# Reading an antibody interface on a carrier domain

The target was a carrier domain-containing protein, possibly just one domain of it. Its site combined a loop with neighboring helices, mixing small polar residues, hydrophobic side chains and acidic groups.

Target sequence: MSLTHGKLIGYLRESLNIAHADSESELFSSGLLDSVSMVNLLAFVEQTTGLAIRAEDVTLENFDTPSRIIRFAEASA

Starting antibody Fv: VH: EVQLVESGGGLVQPGGSLRLSCAASGFTLSRYEMHWVRQAPGKGLEWVASILTGSGSTSYADSVKGRFTISADTSKNTAYLQMNSLRAEDTAVYYCARNGFGEAPFGLDYWGQGTLVTVSS VL: DIQMTQSPSSLSASVGDRVTITCRASQSSLYLLAWYQQKPGKAPKLLIYSTGSRPSGVPSRFSGSRSGTDFTLTISSLQPEDFATYYCQQLGSSSGGRFTFGQGTKVEIK

Structure prediction before any mutation:
Amino acid sequence: MSLTHGKLIGYLRESLNIAHADSESELFSSGLLDSVSMVNLLAFVEQTTGLAIRAEDVTLENFDTPSRIIRFAEASA
Amino acid sequence: EVQLVESGGGLVQPGGSLRLSCAASGFTLSRYEMHWVRQAPGKGLEWVASILTGSGSTSYADSVKGRFTISADTSKNTAYLQMNSLRAEDTAVYYCARNGFGEAPFGLDYWGQGTLVTVSS
Amino acid sequence: DIQMTQSPSSLSASVGDRVTITCRASQSSLYLLAWYQQKPGKAPKLLIYSTGSRPSGVPSRFSGSRSGTDFTLTISSLQPEDFATYYCQQLGSSSGGRFTFGQGTKVEIK
């Protein structure tokens, strides 16, 4: 399975209630997601991509924006 | 440099109420998730509640749902725990703690020194 | 909720010993785990986050690892200042994102 911008933005808007998320929205560093939503987002990424996200990969560099998450998923495939 | 200072603990009768405060300095609350963690005398740590002040999102342990309310006032850089319908098993030192993803993903990197709540008839 | 079972509940060791503390999650899909050190009369201190990462200022003798649902804190050469109680803490998808602490492991220096 692949993670697309549309799938990811859809998830953020519909499941995590981030109504105006775009590809550069700072999800974690801006305080937009709580710990519950962060875990659910990581689970969504794993489920959608089939990847096993390593603890050391859980960083702002890899996860702070939808663009970074997609880049991480593509590089890890 | 980062400090968290709890206050508002004390002796209260069962069924009573207390409001705890967690005054923060060295950072702004709005970018962090704030937590309350308690420790009964001689016992381990128990997570109680959390709030993300940027979104207003809250979570509670089952043992306190419906009785405790976590809140924050960003203008005072302070988080609060309103505790109602207190029970003897709520007796504990209450710590506030901070979580910031950029600093320590899913870890509580700074803690206050705690405030004691004693619920006794 | 995910429950964390720490073992052992207490141990005694000598300065210089290698000490291992294990935290077992009740479910297999644990994701991220933190370790805390708490000395008597003091607040807990973050020792390890994200299973194996050390915050600035934590000595390199502390390390964390995971195998399945078993998480391990290792102190490679125990020092007198390491007398404390150690707690693991879990946040993961199967816990609903809630923080859950293990019951603690008391380390006594002999």

Computation supplied both the structures and the verdicts on whether binding rose, fell or held; nothing was measured. A script chose the replacements, making each candidate from the best design so far, called the template. Antibody residues are labelled heavy or light and numbered sequentially along each chain; unlabelled residues are the target's.

## The loop from G31 to D34

The first candidate was heavy L52N + light S50I + light G96D. Heavy L52 had rested against G31, L33 and D34, while light S50 grazed A55 and light G96 grazed V36. Against the template, its predicted hold was looser. The asparagine hydrogen-bonded to the G31 and L33 backbone and the isoleucine met A55 and V58, but these gains may not have repaid the loss of leucine's hydrophobic cover.

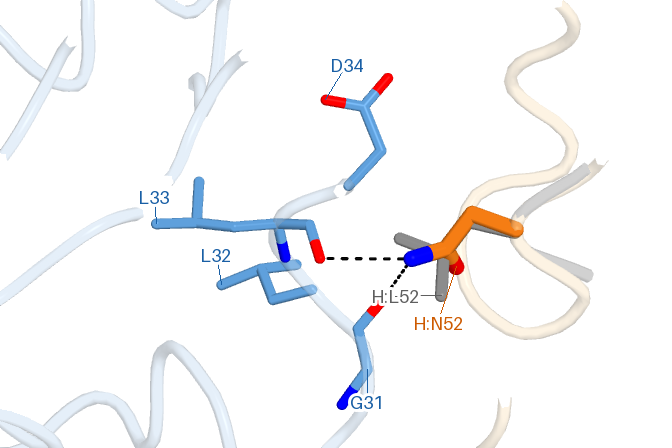
Heavy L52N beside G31, L32, L33 and D34, with the old side chain gray, the new one orange and the target blue. Only one of the repeated predictions is pictured each time, with dashes for its possible hydrogen bonds; only those that persist from model to model count as bonds in the text.

Heavy L52F + light F99Y changed that leucine and a ring lying against S35. Predicted binding went down sharply. The phenylalanine reached L32 and the tyrosine hydrogen-bonded to S35, but heavy S57 lost its bond to D34 and heavy F101 left V58 and T59. The added bulk may have shifted the fit.

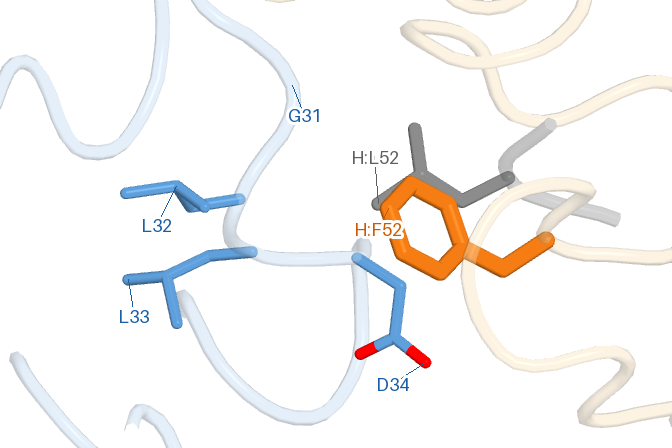
Heavy L52F with G31 through D34.

## The S35 helix and its surroundings

In heavy F106M + light G97L, the original ring had covered S35, M38, V39 and L42, and the glycine had brushed V36. Computed affinity trailed the template's by far. No reliable complex emerged, so the idea that a flexible methionine could not stand in for a flat ring remained a guess.

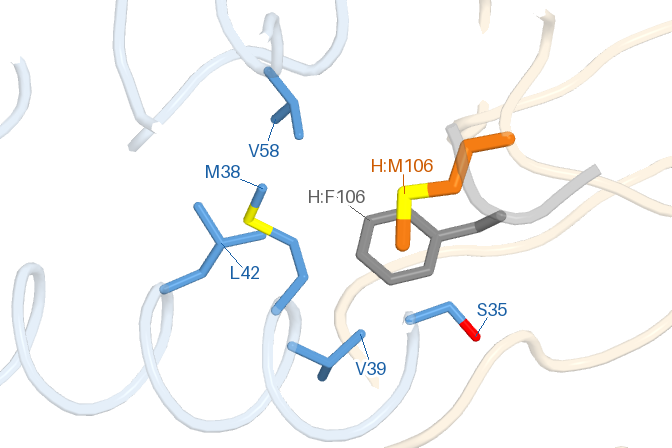
Heavy F106M with S35, M38, V39, L42 and V58.

Heavy L52W + light S93R + light G96S enlarged the leucine over the loop and two residues skimming V39 and V36, respectively. This candidate was predicted to bind much less strongly. Its placement was uncertain, and crowding by the larger side chains was only one possibility.

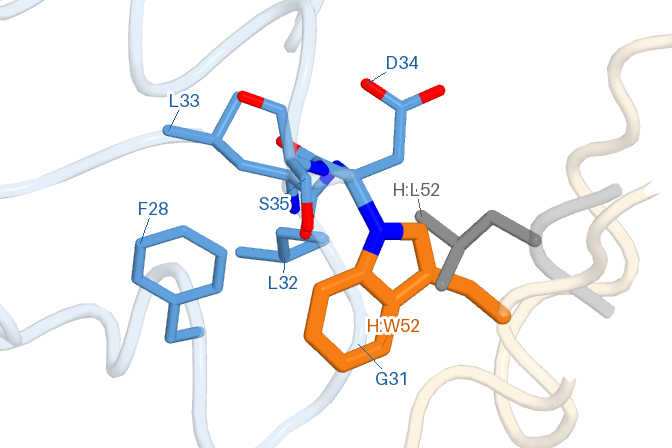
Heavy L52W with F28 and G31 through S35.

Heavy R31F + heavy F106L replaced an arginine bonded to the S29 backbone and the ring covering the helix. The modelled hold was far looser than the template's, with no dependable structure. Losing either the hydrogen bond or the aromatic surface could have been responsible.

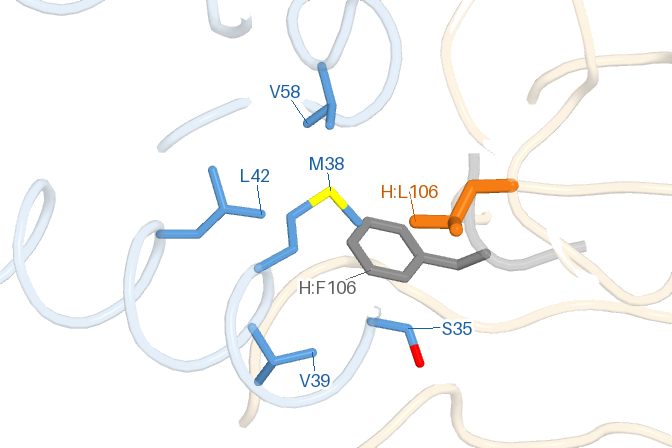
Heavy F106L with S35, M38, V39, L42 and V58.

## Around D34 and F28

Next came heavy S57R + light L32F + light G92V. The serine had hydrogen-bonded to D34, the leucine had touched A55 and V58, and the glycine had grazed V39. Predicted binding stayed about level, and the template stood. The arginine bonded instead to S37 and the L16 backbone, while the phenylalanine added L42, suggesting a roughly even trade.

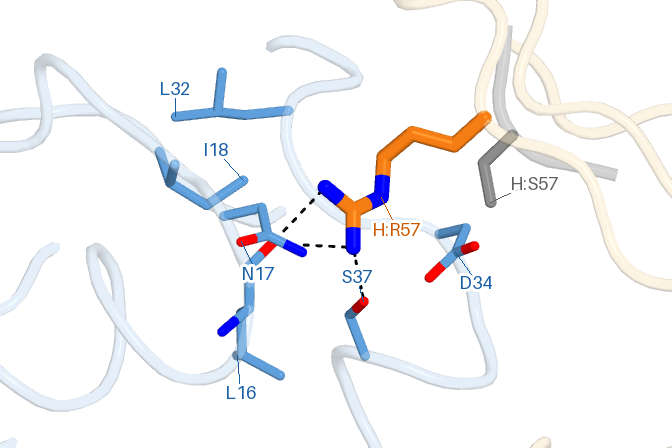
Heavy S57R with L16, N17, I18, L32, D34 and S37.

Heavy G54R + heavy F101M altered a glycine just reaching G31 and a ring spanning F28, M38, V58, T59 and L60. Computed affinity exceeded the template's, and this candidate became the template. The arginine hydrogen-bonded to S30, including its backbone, and lay along G31 and L32. The methionine kept only F28, but heavy P105 now met F28 and L60. A better grip on the loop plausibly outweighed the lost hydrophobic contacts, though neither replacement was tested alone.

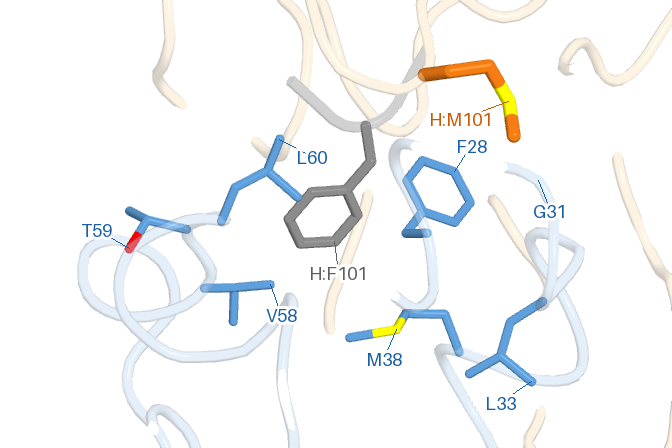
Heavy F101M with F28, G31, L33, M38, V58, T59 and L60.

In that template, heavy R31 touched S30, heavy E33 hydrogen-bonded to S35 near the like-charged D34, heavy F106 covered F28, S35 and M38, and light Y31 had no stable partner. Heavy R31Q + heavy E33N + heavy F106H + light Y31N changed them all. The candidate was expected to bind far less strongly and gave no trustworthy structure. Any relief of charge repulsion was perhaps swamped by making the ring polar.

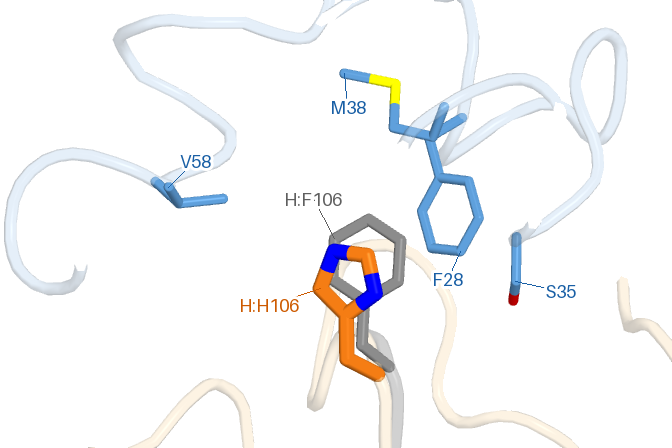
Heavy F106H, laid onto the earlier design's pose, with F28, S35, M38 and V58.

Heavy S55R + heavy N99L + heavy G102D + light L91M followed. The serine had lacked a steady contact, the asparagine had bonded to S35, the glycine had skimmed S29 and L60, and the leucine had touched S35 and V39. The predicted hold was firmer, making this the new template. Heavy R55 formed a salt bridge with D34, lay along L32 through D34, and hydrogen-bonded to the backbone of L16, G31 and L32. The other new residues made only glancing contacts, so the arginine, well suited to an acid among backbone carbonyls, was the likeliest contributor.

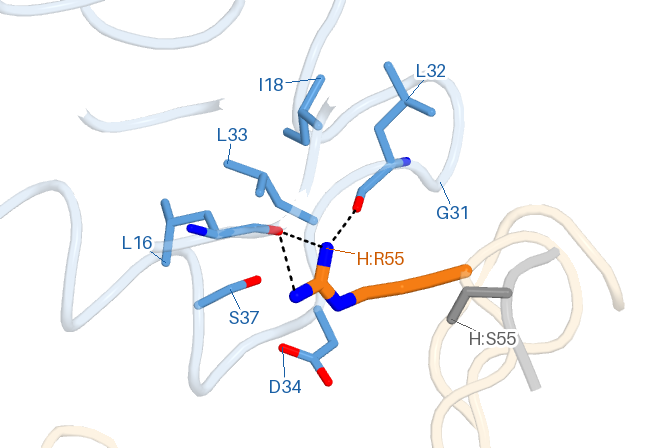
Heavy S55R with L16, I18, G31 through D34, and S37.

## The edge at A55 and L60

Heavy D102E + light T51Q + light R98I lengthened residues grazing L60 and A55, respectively, and replaced an arginine with no steady contact. Modelled binding stayed about the same, so the template remained. The glutamate settled against L60 and the glutamine against A55, but these polar side chains presumably gained little from nonpolar partners.

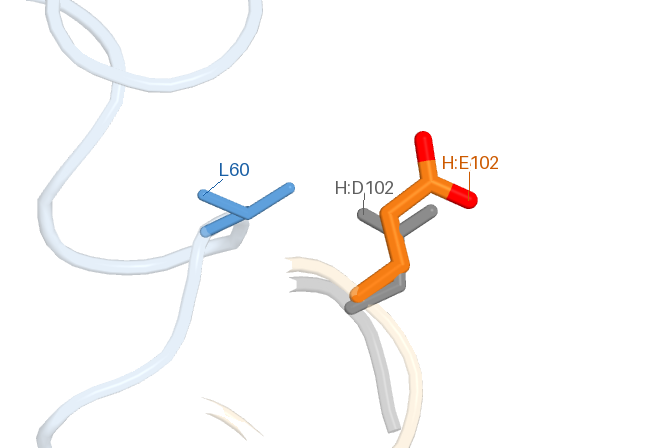
Heavy D102E with L60.

## CDR-H2 and the light-chain rim

The next candidate was heavy L52Y + heavy P105E + light G92A + light R98Y. The leucine had covered G31 and D34, the proline had brushed V58, the glycine had brushed V39, and the arginine had no regular partner. Predicted affinity trailed the template's. The tyrosine bonded to the G31 backbone, but heavy R55 lost its own bond there and heavy F106 left V58, suggesting a disturbed fit.

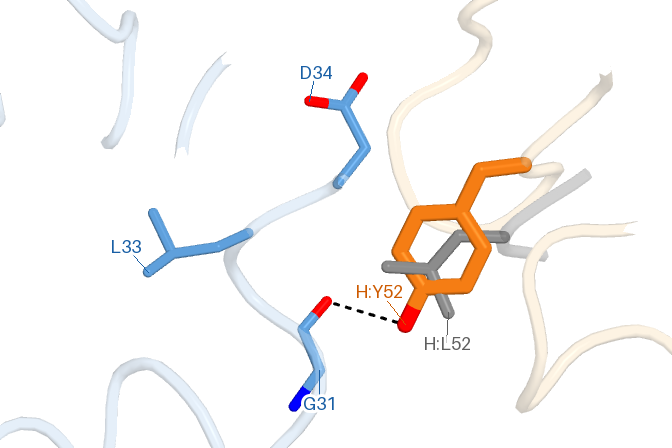
Heavy L52Y with G31, L33 and D34.

Heavy S57Y + light S50D replaced serines that had bonded to D34 and touched A55, respectively. This candidate was predicted to bind much less strongly, with no reliable placement. Since arginine had been tolerated at heavy position 57 earlier, size alone seemed a poor explanation; a rigid ring there, or a charge beside A55, may have fitted badly.

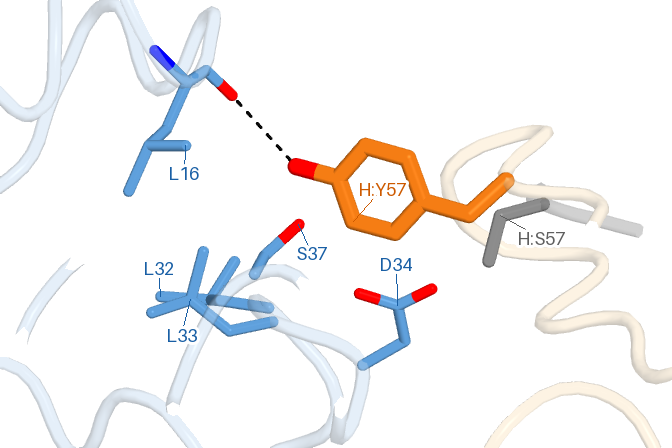
Heavy S57Y with L16, L32, L33, D34 and S37.

Heavy R54S + light L30D + light F99S shrank residues touching, in turn, G31, the L42 and E46 pair, and S35. The computed hold was looser than the template's. Heavy S54 bonded to the G31 backbone, but both light-chain positions lost contact and heavy R55 lost its G31 bond. Reduced hydrophobic cover and an acid near E46 were plausible costs.

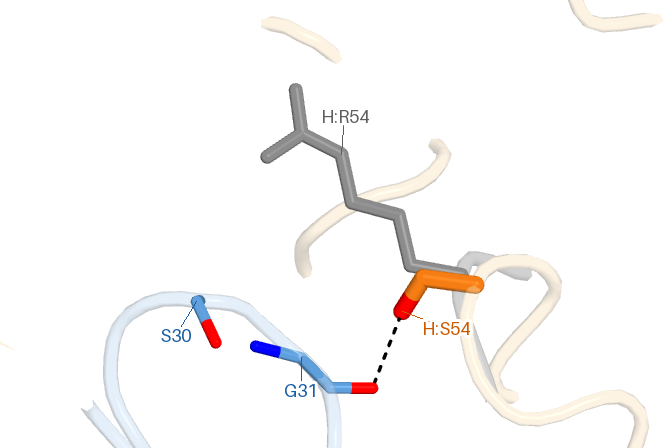
Heavy R54S with S30 and G31.

Heavy L52F + light G92R revisited the leucine over G31 and D34 and the glycine near V39. Predicted binding fell steeply. Both new residues kept the old contacts, while heavy R55 again lost its G31 bond. The contacts did not explain so large a drop.

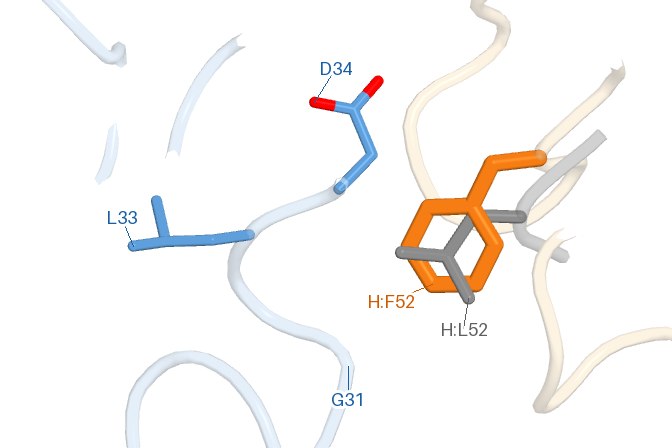
Heavy L52F with G31, L33 and D34.

In heavy R31D + heavy R55K + light L30K + light S93G, the first arginine had grazed S29 and G31, the second had gripped D34 and the nearby backbone, the leucine had touched L42 and E46, and the serine had skimmed V39. Computed affinity fell far short of the template's. Light K30 gained a salt bridge with E46, but heavy K55, though bonded to L16 and S37, lost the D34 bridge and the G31 and L32 bonds. Lysine apparently could not reproduce arginine's reach and branched hydrogen bonding.

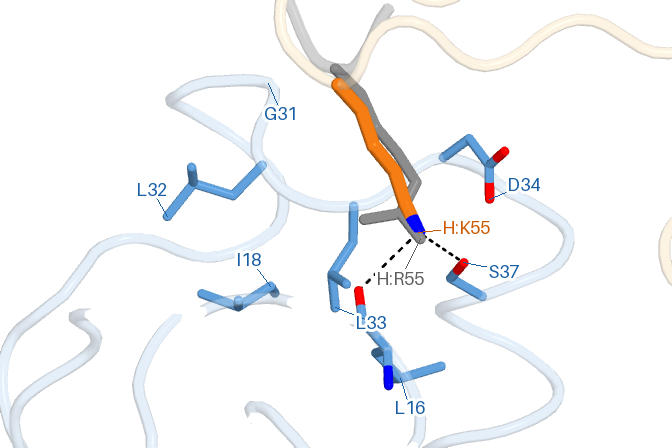
Heavy R55K with L16, I18, G31 through D34, and S37.

## Behind the contact surface

Heavy T53S + heavy G107A + light S29T changed residues with no steady target contact. The candidate was predicted to bind more strongly and became the template. The new residues stayed clear of the target too, but heavy R54 regained its bond to the S30 backbone. Subtle loop repositioning was a possible cause.

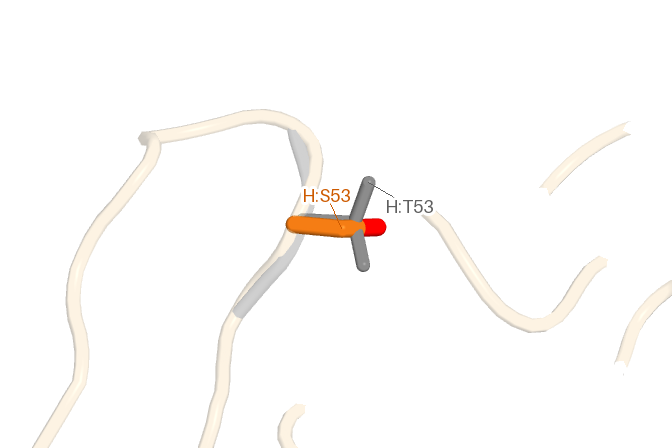
Heavy T53S, with no target residue close enough to draw.

## What the target wants

That candidate was the overall best, predicted to bind far better than the start. It carried heavy T53S + G54R + S55R + N99L + F101M + G102D + G107A and light S29T + L91M.

Final design: VH: EVQLVESGGGLVQPGGSLRLSCAASGFTLSRYEMHWVRQAPGKGLEWVASILSRRGSTSYADSVKGRFTISADTSKNTAYLQMNSLRAEDTAVYYCARLGMDEAPFALDYWGQGTLVTVSS VL: DIQMTQSPSSLSASVGDRVTITCRASQSTLYLLAWYQQKPGKAPKLLIYSTGSRPSGVPSRFSGSRSGTDFTLTISSLQPEDFATYYCQQMGSSSGGRFTFGQGTKVEIK

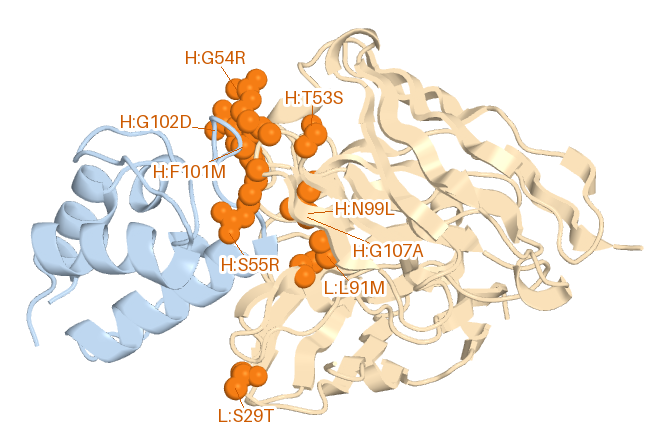
The whole final complex, target pale blue and binder pale orange, with side chains that differ from the start as orange spheres.

The predictions favored a polar grip on the loop from S30 to D34: arginine at heavy 54 for the S30 backbone, and arginine at heavy 55 for D34 and its surrounding carbonyls. Heavy E33 and heavy S57 supplied hydrogen bonds to S35 and D34, respectively.

Alongside, they favored hydrophobic cover: leucine at heavy 52, phenylalanine at heavy 106 over F28, S35, M38 and V58, and phenylalanine at light 99 against S35. Methionine sufficed at heavy 101, while light Y31 met V39, L42 and E46, and light L32 covered A55 and V58.

They argued against aromatics or asparagine at heavy 52, lysine at heavy 55, and giving up heavy R31, heavy F106 or light F99. Every such replacement came with others, so these remain patterns rather than isolated effects.